# Substitutions in a nanobody directed at an HxlR-type helix-turn-helix protein

## The starting design

The starting design was a nanobody (VHH) of 126 residues, modelled against an HTH hxlR-type domain-containing protein from Micromonosporaceae, of which the sequence may represent a single domain.

Target sequence: MLQRAHQAIKPKWGREILDILSSEPLRYTDLLVRLGVVAADQPVHSRTFQATLVALTGQGLIEHRTKRVPPDYTLTNSGQRLVVALRHIEAWDQDHLAEQPGKSDSWRT

Starting nanobody sequence: QVQLVESGGGLVQAGGSLRLSCAASGRLFDDDAMGWFRQAPGKEREIVGAIFVGDDGPYYADSVRGRVTISRDYAQNTVYLQMNSLKPEDTAVYYCAADDDFVSLVLRRNEESIYWGQGTQVTVSS

Co-folded model of the target and the binder:
């Protein structure tokens, strides 16, 4: 179970691609440009991008809708559920990280 | 080492169409990205669109999407910009550009690696 979630986000840019597509379907070049923005200073090589698209498609998390005009990429139902699950884990992790003995009692006054 | 020469600019009435060409000479590889930018008076140079080998089609900026088409002829080493339904707001100098990295070209992240043409004026009158 958790191993499949790990395999989904293990490819470079895998999580980022899922997050971008959670907002809307995108054509190949629009997705690649959007990923370039998210990657900031890190280079995005098209071969790595293509390999990750193949991996996510093979896992049934995204679909290349070749019959649309123009063709695009979208999350599957499984991909959408995975993104939701990952966001819950991240929220838990943020709550856990934020738990500290407080020196903040004086801020209220 | 790469020279880009635009042509096809001119005066056209609103609602009209125009086709720009950019001939490349020198060392341009088939997998280099090519594209079009424009600069209107008093504005920053902005992306119009770009084409990259091995994808589903060109990238287009939102402001022109649906009205322009970019294509590339590898035999003639030429990229084209077909513009339709032209508006006075499309008045600008149009520049051809090339870079070995598609994302860097579109986002202009490595300005010194970009080859620019001299520009061609497009004027759309009402």
């Amino acid at each position: 179970m958790l191993q499949r979630a790990h395999q989904a986000i293990k490819p470079k840019w895998g999580r980022e691609i899922l997050d971008i597509l959670s907002s809307e379907p995108l054509r190949y070049t629009d997705l690649l440009v959007r990923l370039g923005v998210v990657a900031a200073d890190q280079p995005v090589h098209s071969r790595t991008f293509q390999a990750t698209l193949v991996a996510l498609t093979g896992q049934g998390l995204i679909e290349h809708r070749t019959k649309r005009v123009p063709p695009d990429y979208t999350l599957t139902n499984s991909g959408q559920r995975l993104v939701v699950a990952l966001r819950h884990i991240e929220a838990w992790d943020q709550d856990h990280l934020a738990e500290q003995p407080g020196k903040s009692d004086s801020w209220r006054t | 080492q790469v020279q880009l020469v635009e042509s096809g600019g001119g005066l056209v009435q609103a609602g009209g169409s125009l086709r720009l060409s950019c001939a490349a000479s020198g060392r341009l590889f088939d997998d280099d990205a090519m594209g079009w930018f424009r600069q209107a008076p008093g504005k920053e140079r902005e992306i119009v669109g770009a084409i990259f080998v091995g994808d589903d089609g060109p990238y287009y900026a939102d402001s022109v999407r649906g009205r322009v088409t970019i294509s590339r002829d590898y035999a003639q080493n030429t990229v084209y910009l077909q513009m339709n339904s032209l508006k006075p707001e499309d008045t600008a100098v149009y520049y051809c550009a090339a870079d070995d990295d598609f994302v860097s070209l579109v986002l202009r992240r490595n300005e010194e690696s970009i080859y620019w043409g001299q520009g061609t004026q497009v004027t759309v009158s009402s």

All structures were computed, and variants were judged by predicted interface scores, with no affinity measured. Numbering is sequential along each chain rather than by an antibody scheme.

The nanobody sat mainly against the target helix spanning Tyr28 to Val37. From CDR2, Phe52 packed against target Ser46, Asp55 against Tyr28 and Thr29, and Tyr59 against Asp30 and Val33, while Asp56 rested on Tyr28 and hydrogen-bonded to His64. From CDR3, Phe102, Val103, Val106 and Leu107 covered the helix between Thr29 and Val37, and Arg109 reached Gly36 and Ala40. Framework Arg65 formed a salt bridge with target Asp30, close to the like charge of Arg27.

Each variant was made from, and compared with, the best design so far, termed the baseline.

## Y59D

Tyr59 of CDR2, which lay against target Asp30 and Val33, was replaced by aspartate. The variant was inferior by the score and could not be placed confidently on the target. The substitution probably both uncovered Val33 and brought a negative charge up to Asp30.

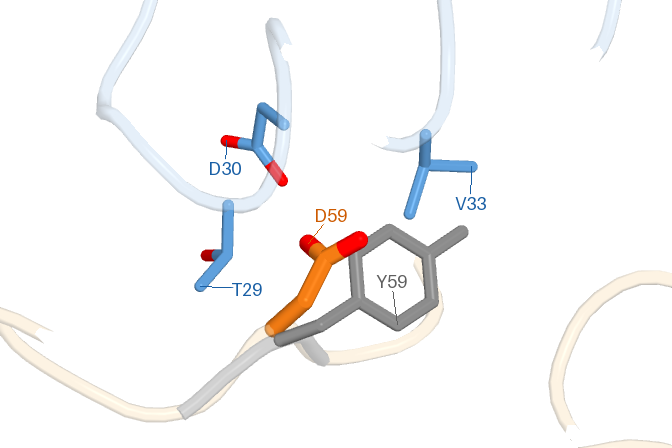
Y59D is laid onto the baseline pose beside target Thr29, Asp30 and Val33, with the old side chain in gray, the new one in orange and the target residues in blue. Each close-up shows one of several predicted models, with close polar atoms joined by dashes; only those that persist from model to model count as bonds in the text.

## D101Y

Asp101 of CDR3 only grazed Val44 in a target loop. Exchanging it for tyrosine was predicted to weaken binding, and no reliable pose emerged. The aromatic ring may have been too large for the space beside this loop.

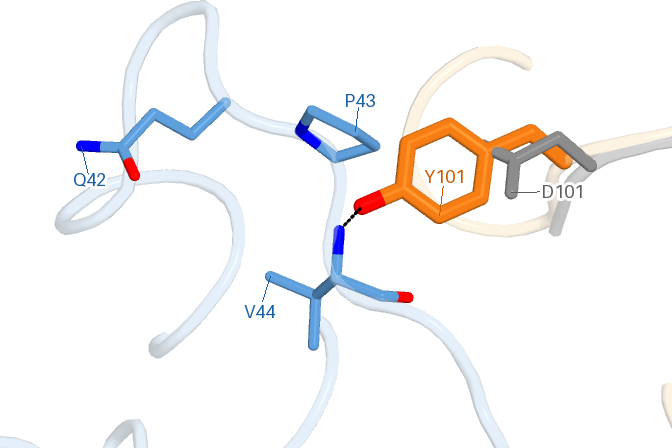
D101Y is shown with target Gln42, Pro43 and Val44.

## D101N

The same aspartate, with its marginal contact to target Val44, was next changed to asparagine. The predicted effect was positive, and this variant became the baseline. Asn101 hydrogen-bonded to the Val44 backbone, and binder Phe52 gained a contact with target Leu32. Asparagine is close to aspartate in size but can donate a hydrogen bond, which plausibly suited the exposed backbone.

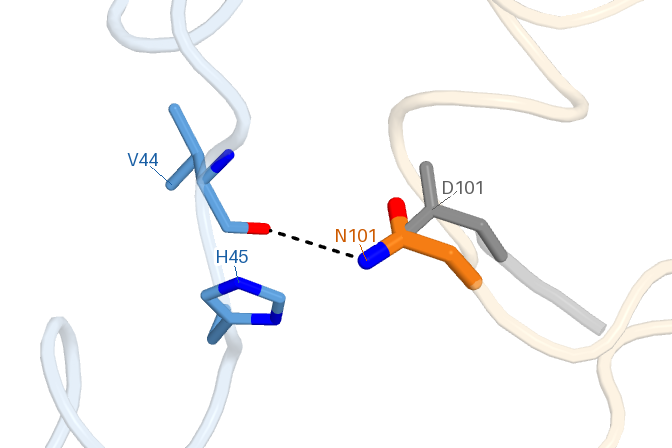
D101N is shown beside target Val44 and His45.

## G57Q

Glutamine was introduced at Gly57 of CDR2, which had been in faint contact with target Thr29. The variant was far superior by the score and was carried forward. Gln57 touched Tyr28 and Thr29 only lightly, while binder Asp56 ceased to pack against Tyr28, so the contacts did not explain a gain this large. Replacing a flexible glycine may have steadied the loop.

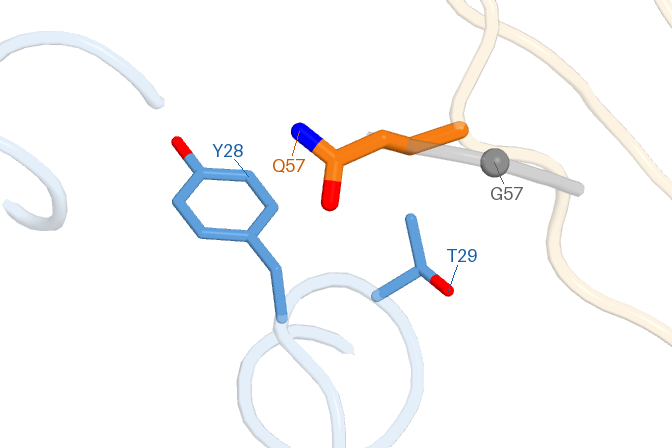
G57Q is shown with target Tyr28 and Thr29.

## P58A

Pro58 of CDR2, whose backbone hydrogen-bonded to target Thr29, was replaced by alanine. The predicted effect was neutral, and the baseline was retained. Ala58 made the same bond, suggesting that this main-chain contact did not need the proline ring.

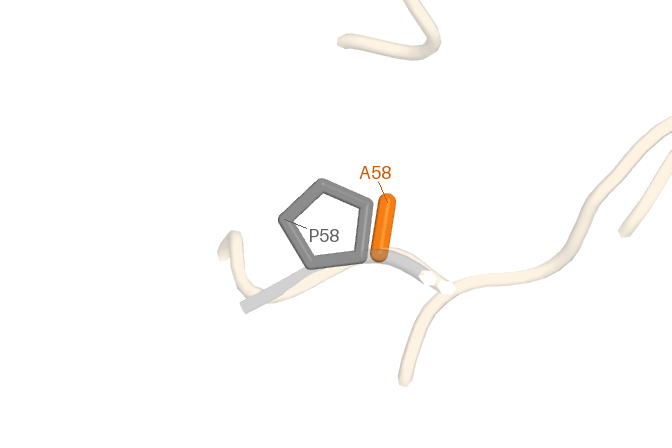
P58A is shown alone, with no target residue near enough to be drawn.

## N101D

Returning Asn101 to aspartate altered the side chain bonded to the backbone of target Val44. The reversal was predicted to weaken binding. Asp101 merely brushed Val44, and binder Val103 lost its packing against Gly36 and Val44. The hydrogen bond therefore seemed to help seat the neighbouring part of CDR3.

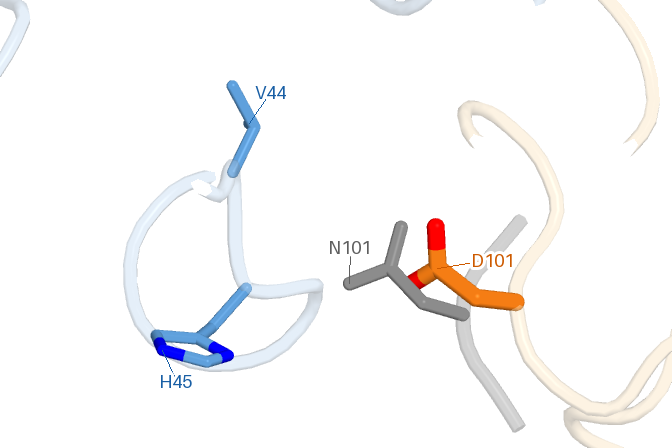
N101D is shown next to target Val44 and His45.

## F52I, P58G and R109N

This variant changed Phe52, which packed against target Leu32 and Ser46; Pro58, bonded to Thr29; and Arg109, which lay against Ala40 and hydrogen-bonded to the backbones of Gly36 and Ala40. It was far inferior by the score. Gly58 kept the backbone bond, but Ile52 and Asn109 scarcely reached Ser46 and Ala40, respectively, and binder Val103 left Val44. The shorter side chains at 52 and 109 were plausible causes, although their effects could not be separated from that of Gly58.

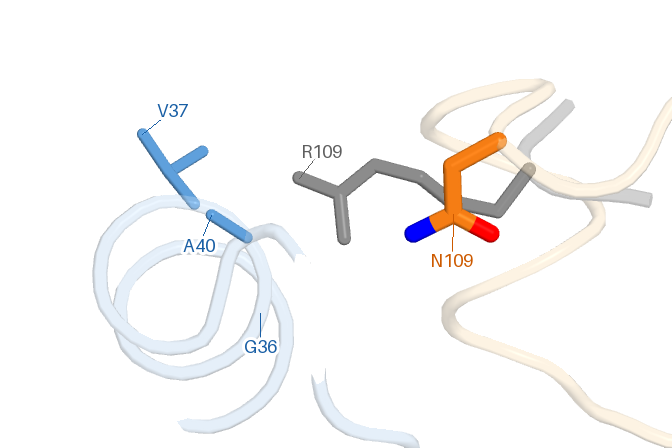
R109N is shown with target Gly36, Val37 and Ala40.

## D31S, F52W and R109V

Asp31 of CDR1, which formed a salt bridge with target Arg47, was changed together with Phe52 (on Leu32 and Ser46) and Arg109 (on Gly36 and Ala40). The predicted effect was strongly negative, and the complex had no dependable pose. Serine could not supply the charge, valine lacked arginine's reach and hydrogen-bond donors, and tryptophan may have crowded its site. Any of these could have contributed.

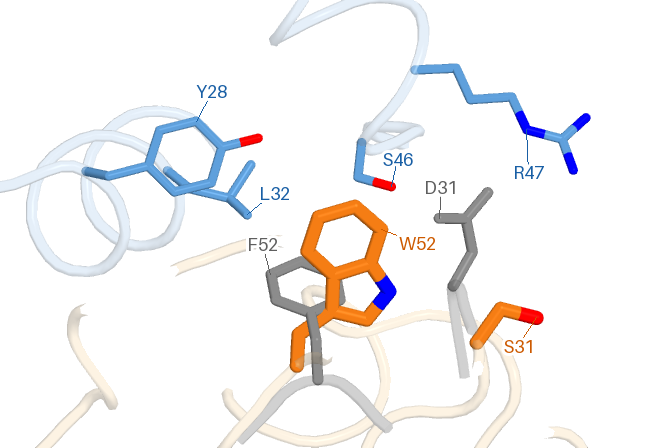
F52W and D31S are laid onto the baseline pose near target Tyr28, Leu32, Ser46 and Arg47.

## F102Y

Phe102 of CDR3 packed against Thr29, Leu32 and Val33 on the target helix. Its replacement by tyrosine was predicted to weaken binding greatly, and the placement became uncertain. Since only a hydroxyl group was added, the ring probably occupied a snug, largely nonpolar site with little tolerance for a polar group.

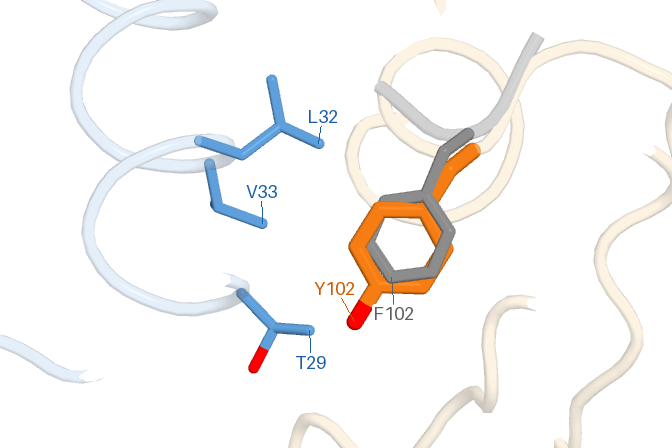
F102Y is shown against target Thr29, Leu32 and Val33.

## D55G, P58A and D99A

In this baseline, neither Asp55 of CDR2 nor Asp99 of CDR3 had a persistent contact with the target, while Pro58 bonded to Thr29 through its backbone. The variant with all three replaced was superior by the score and became the new baseline. Ala58 preserved the bond, and Gly55 and Ala99 made no steady contacts, leaving the gain without a direct explanation. P58A alone had been neutral, so removing two negative charges or altering loop shape may have helped, but no single substitution could be credited.

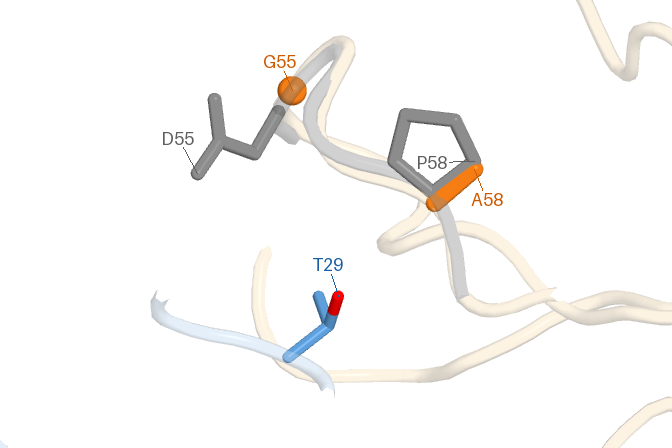
P58A and D55G are shown with target Thr29.

## D31P, Q57N and L107T

Here the substituted residues were Asp31, paired with target Arg47; Gln57, by now packed against Tyr28; and Leu107 of CDR3, which covered Gly36 and Val37. The predicted effect was strongly negative, with no convincing pose. Loss of the salt bridge, a shorter amide at 57 and a smaller, more polar residue at 107 were all possible causes.

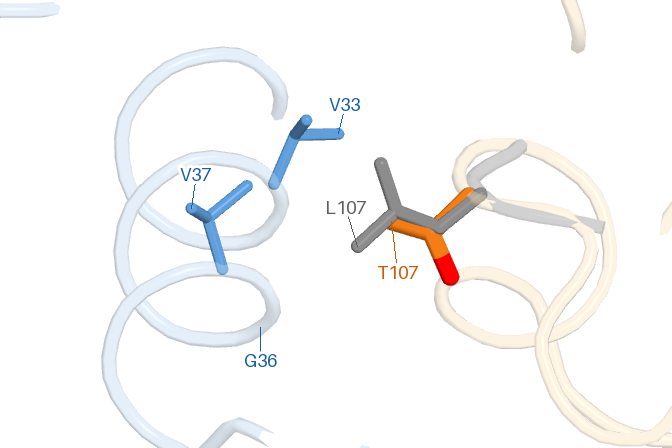
L107T is shown beside target Val33, Gly36 and Val37.

## F52Y

Tyrosine was placed at Phe52, which in this baseline lay against target Tyr28, Leu32 and Ser46. The variant was inferior by the score. Tyr52 stayed on Leu32 and Ser46 and added a hydrogen bond to Ser46, but the Tyr28 contact disappeared, as did that of binder Val103 with Val44. The new bond apparently did not compensate for the lost packing.

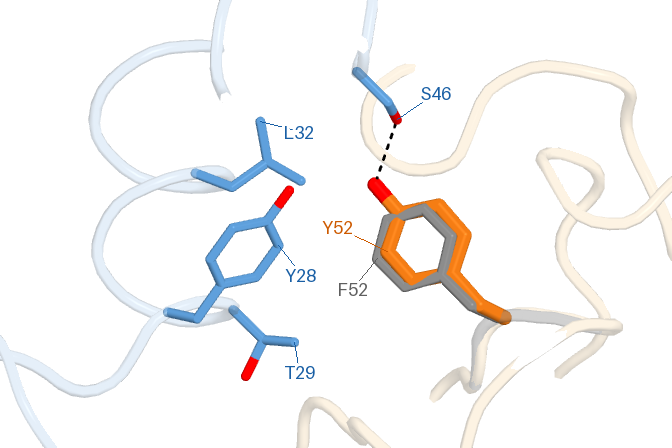
F52Y is shown among target Tyr28, Thr29, Leu32 and Ser46.

## N101D with Gly55, Ala58 and Ala99 present

Asn101, still hydrogen-bonded to the target Val44 backbone, was changed to aspartate in the updated baseline. The predicted effect was again negative. Asp101 only skimmed Val44 and His45, and binder Val103 once more lost Val44. The preference for the amide thus held across different backgrounds.

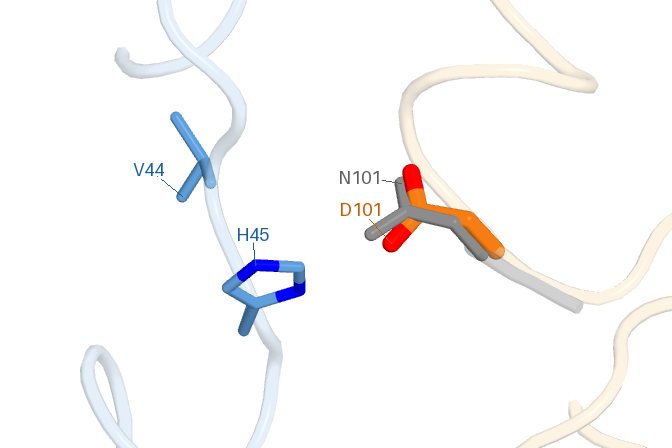
N101D is shown in this background with target Val44 and His45.

## F52L, N101Y and V106T

These substitutions replaced Phe52 (on target Tyr28, Leu32 and Ser46), Asn101 (bonded to Val44) and Val106 of CDR3 (on Val33). Together they were predicted to weaken binding substantially, and no pose could be trusted. Tyrosine at 101 had already been unfavorable alone, but the loss of the ring at 52 and a hydroxyl beside the nonpolar Val33 may also have mattered.

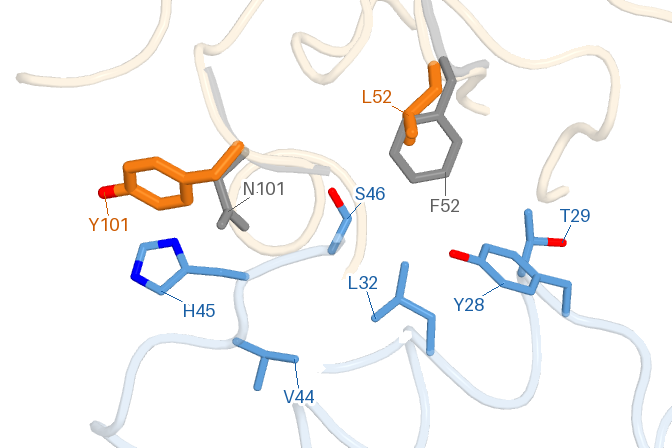
F52L and N101Y are laid onto the baseline pose with target Tyr28, Thr29, Leu32, Val44, His45 and Ser46.

## N101A

Alanine was substituted for Asn101, the hydrogen-bond partner of target Val44. This variant was inferior by the score. Ala101 had no lasting contact, and binder Val103 again lost its packing against Val44. Because alanine is also uncharged, the advantage of asparagine over aspartate probably came from its hydrogen bond and not simply from the removal of charge.

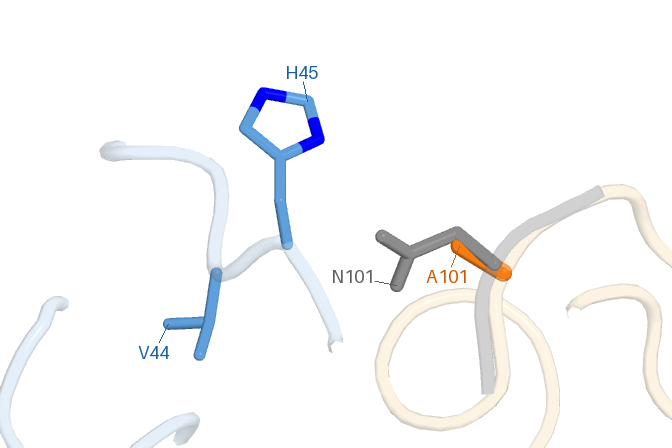
N101A is shown near target Val44 and His45.

## N101M, L107Y and R109L

Three CDR3 residues were exchanged: Asn101, bonded to target Val44; Leu107, on Gly36 and Val37; and Arg109, bonded to Gly36 and Ala40. The combination was far inferior by the score and gave no reliable pose. Neither methionine nor leucine could reproduce the side-chain hydrogen bonds to the target backbone, and tyrosine may have fitted poorly against the helix, though the individual effects were unresolved.

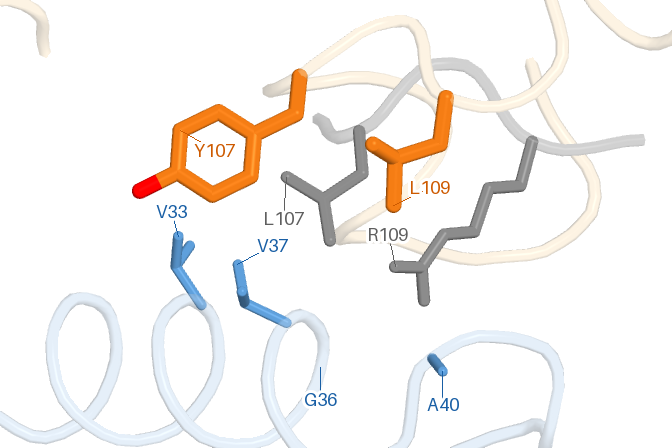
L107Y and R109L are shown with target Val33, Gly36, Val37 and Ala40.

## F102Y, L107G and R109V

Phe102, Leu107 and Arg109, which between them contacted the target from Thr29 to Ala40, were replaced together. The predicted effect was strongly negative, and the binder's position was left uncertain. F102Y alone had produced a large loss, so the variant revealed little about the other two substitutions, although both removed side chains that had met the target.

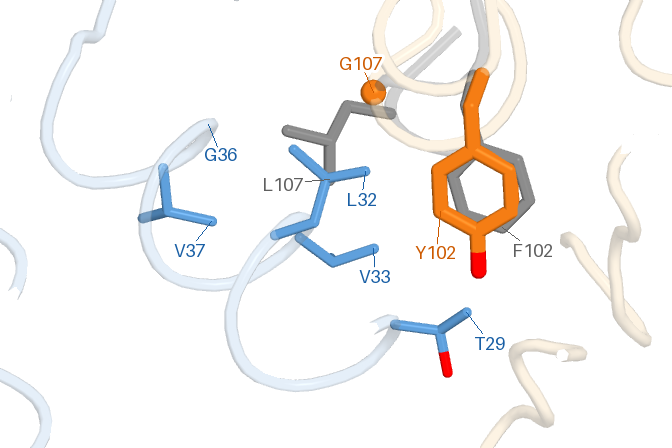
F102Y and L107G are laid onto the baseline pose beside target Thr29, Leu32, Val33, Gly36 and Val37.

## E112R

Glu112 of CDR3, which had no persistent target contact, was changed to arginine. The variant was about equal by the score and was not adopted. Arg112 likewise made no steady contact, which probably explained why reversing the charge mattered so little.

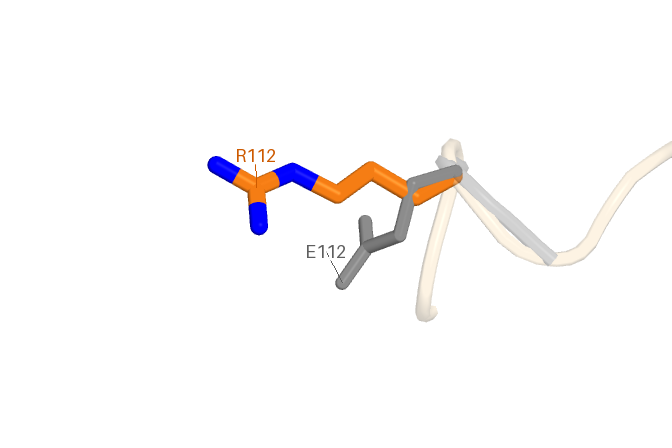
E112R is shown alone, as no target residue lies close enough to be drawn.

## F102Q

Glutamine replaced Phe102, the ring resting on target Thr29, Leu32 and Val33. The substitution was predicted to weaken binding severely, and no confident placement was obtained. Together with F102Y, this suggested that the site required a wholly nonpolar side chain and accepted neither a flexible amide nor a hydroxylated ring.

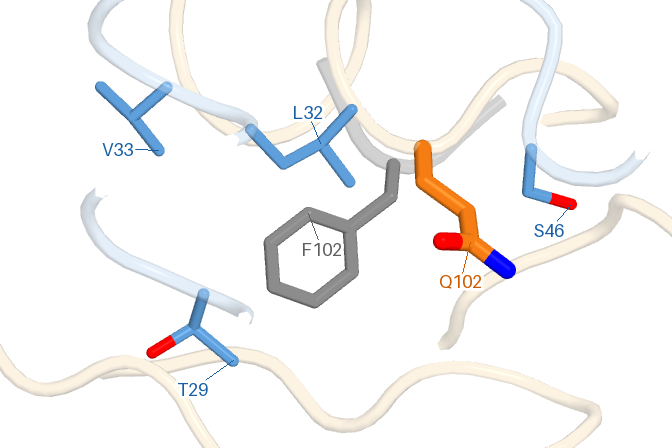
F102Q is shown with target Thr29, Leu32, Val33 and Ser46.

## The final design and the preferences of the target

The best design overall carried D55G, G57Q, P58A, D99A and D101N. It was far superior to the starting design by the score, and its interface was predicted with confidence.

Final nanobody sequence: QVQLVESGGGLVQAGGSLRLSCAASGRLFDDDAMGWFRQAPGKEREIVGAIFVGGDQAYYADSVRGRVTISRDYAQNTVYLQMNSLKPEDTAVYYCAAADNFVSLVLRRNEESIYWGQGTQVTVSS

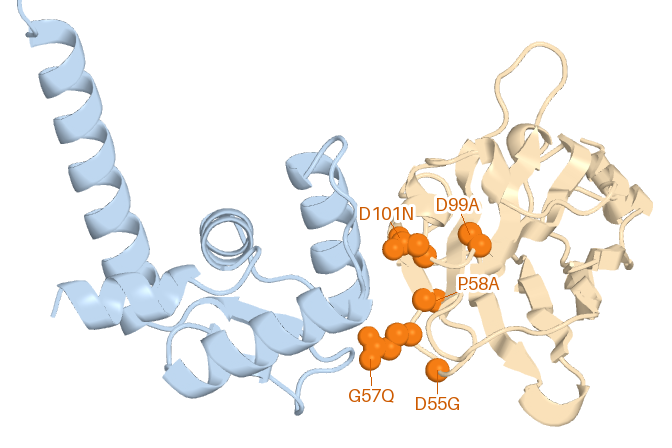
The whole final complex is shown with the target in pale blue, the binder in pale orange and the side chains that differ from the start as orange spheres.

The predictions favored close, largely nonpolar coverage of the target helix. Binder Phe102 on Thr29, Leu32 and Val33 was the most sensitive position tested singly. Phenylalanine was also preferred at 52, against Tyr28, Leu32 and Ser46, and tyrosine at 59, against Thr29 and Val33. Val103, Val106 and Leu107 completed the cover from Leu32 to Val37, although none was changed in isolation. Nearby, glutamine at 57, resting on Tyr28, was much preferred to glycine, while the backbone bond from 58 to Thr29 was made equally by proline and alanine.

Around this core, the predictions favored a compact hydrogen-bond donor at 101, where asparagine met the backbone of target Val44. The final model also kept Arg109 on the backbones of Gly36 and Ala40, Asp31 paired with Arg47, and Arg65 paired with Asp30. The evidence for these was weaker, since Arg109 and Asp31 were changed only in combinations and Arg65 was never varied.

On these predictions, a binder should avoid tyrosine or glutamine at 102, tyrosine at 52, aspartate at 59 near target Asp30, and aspartate, alanine or bulky residues at 101. Positions without steady contacts, such as 55, 99 and 112, appeared to offer more freedom than those packed against the target.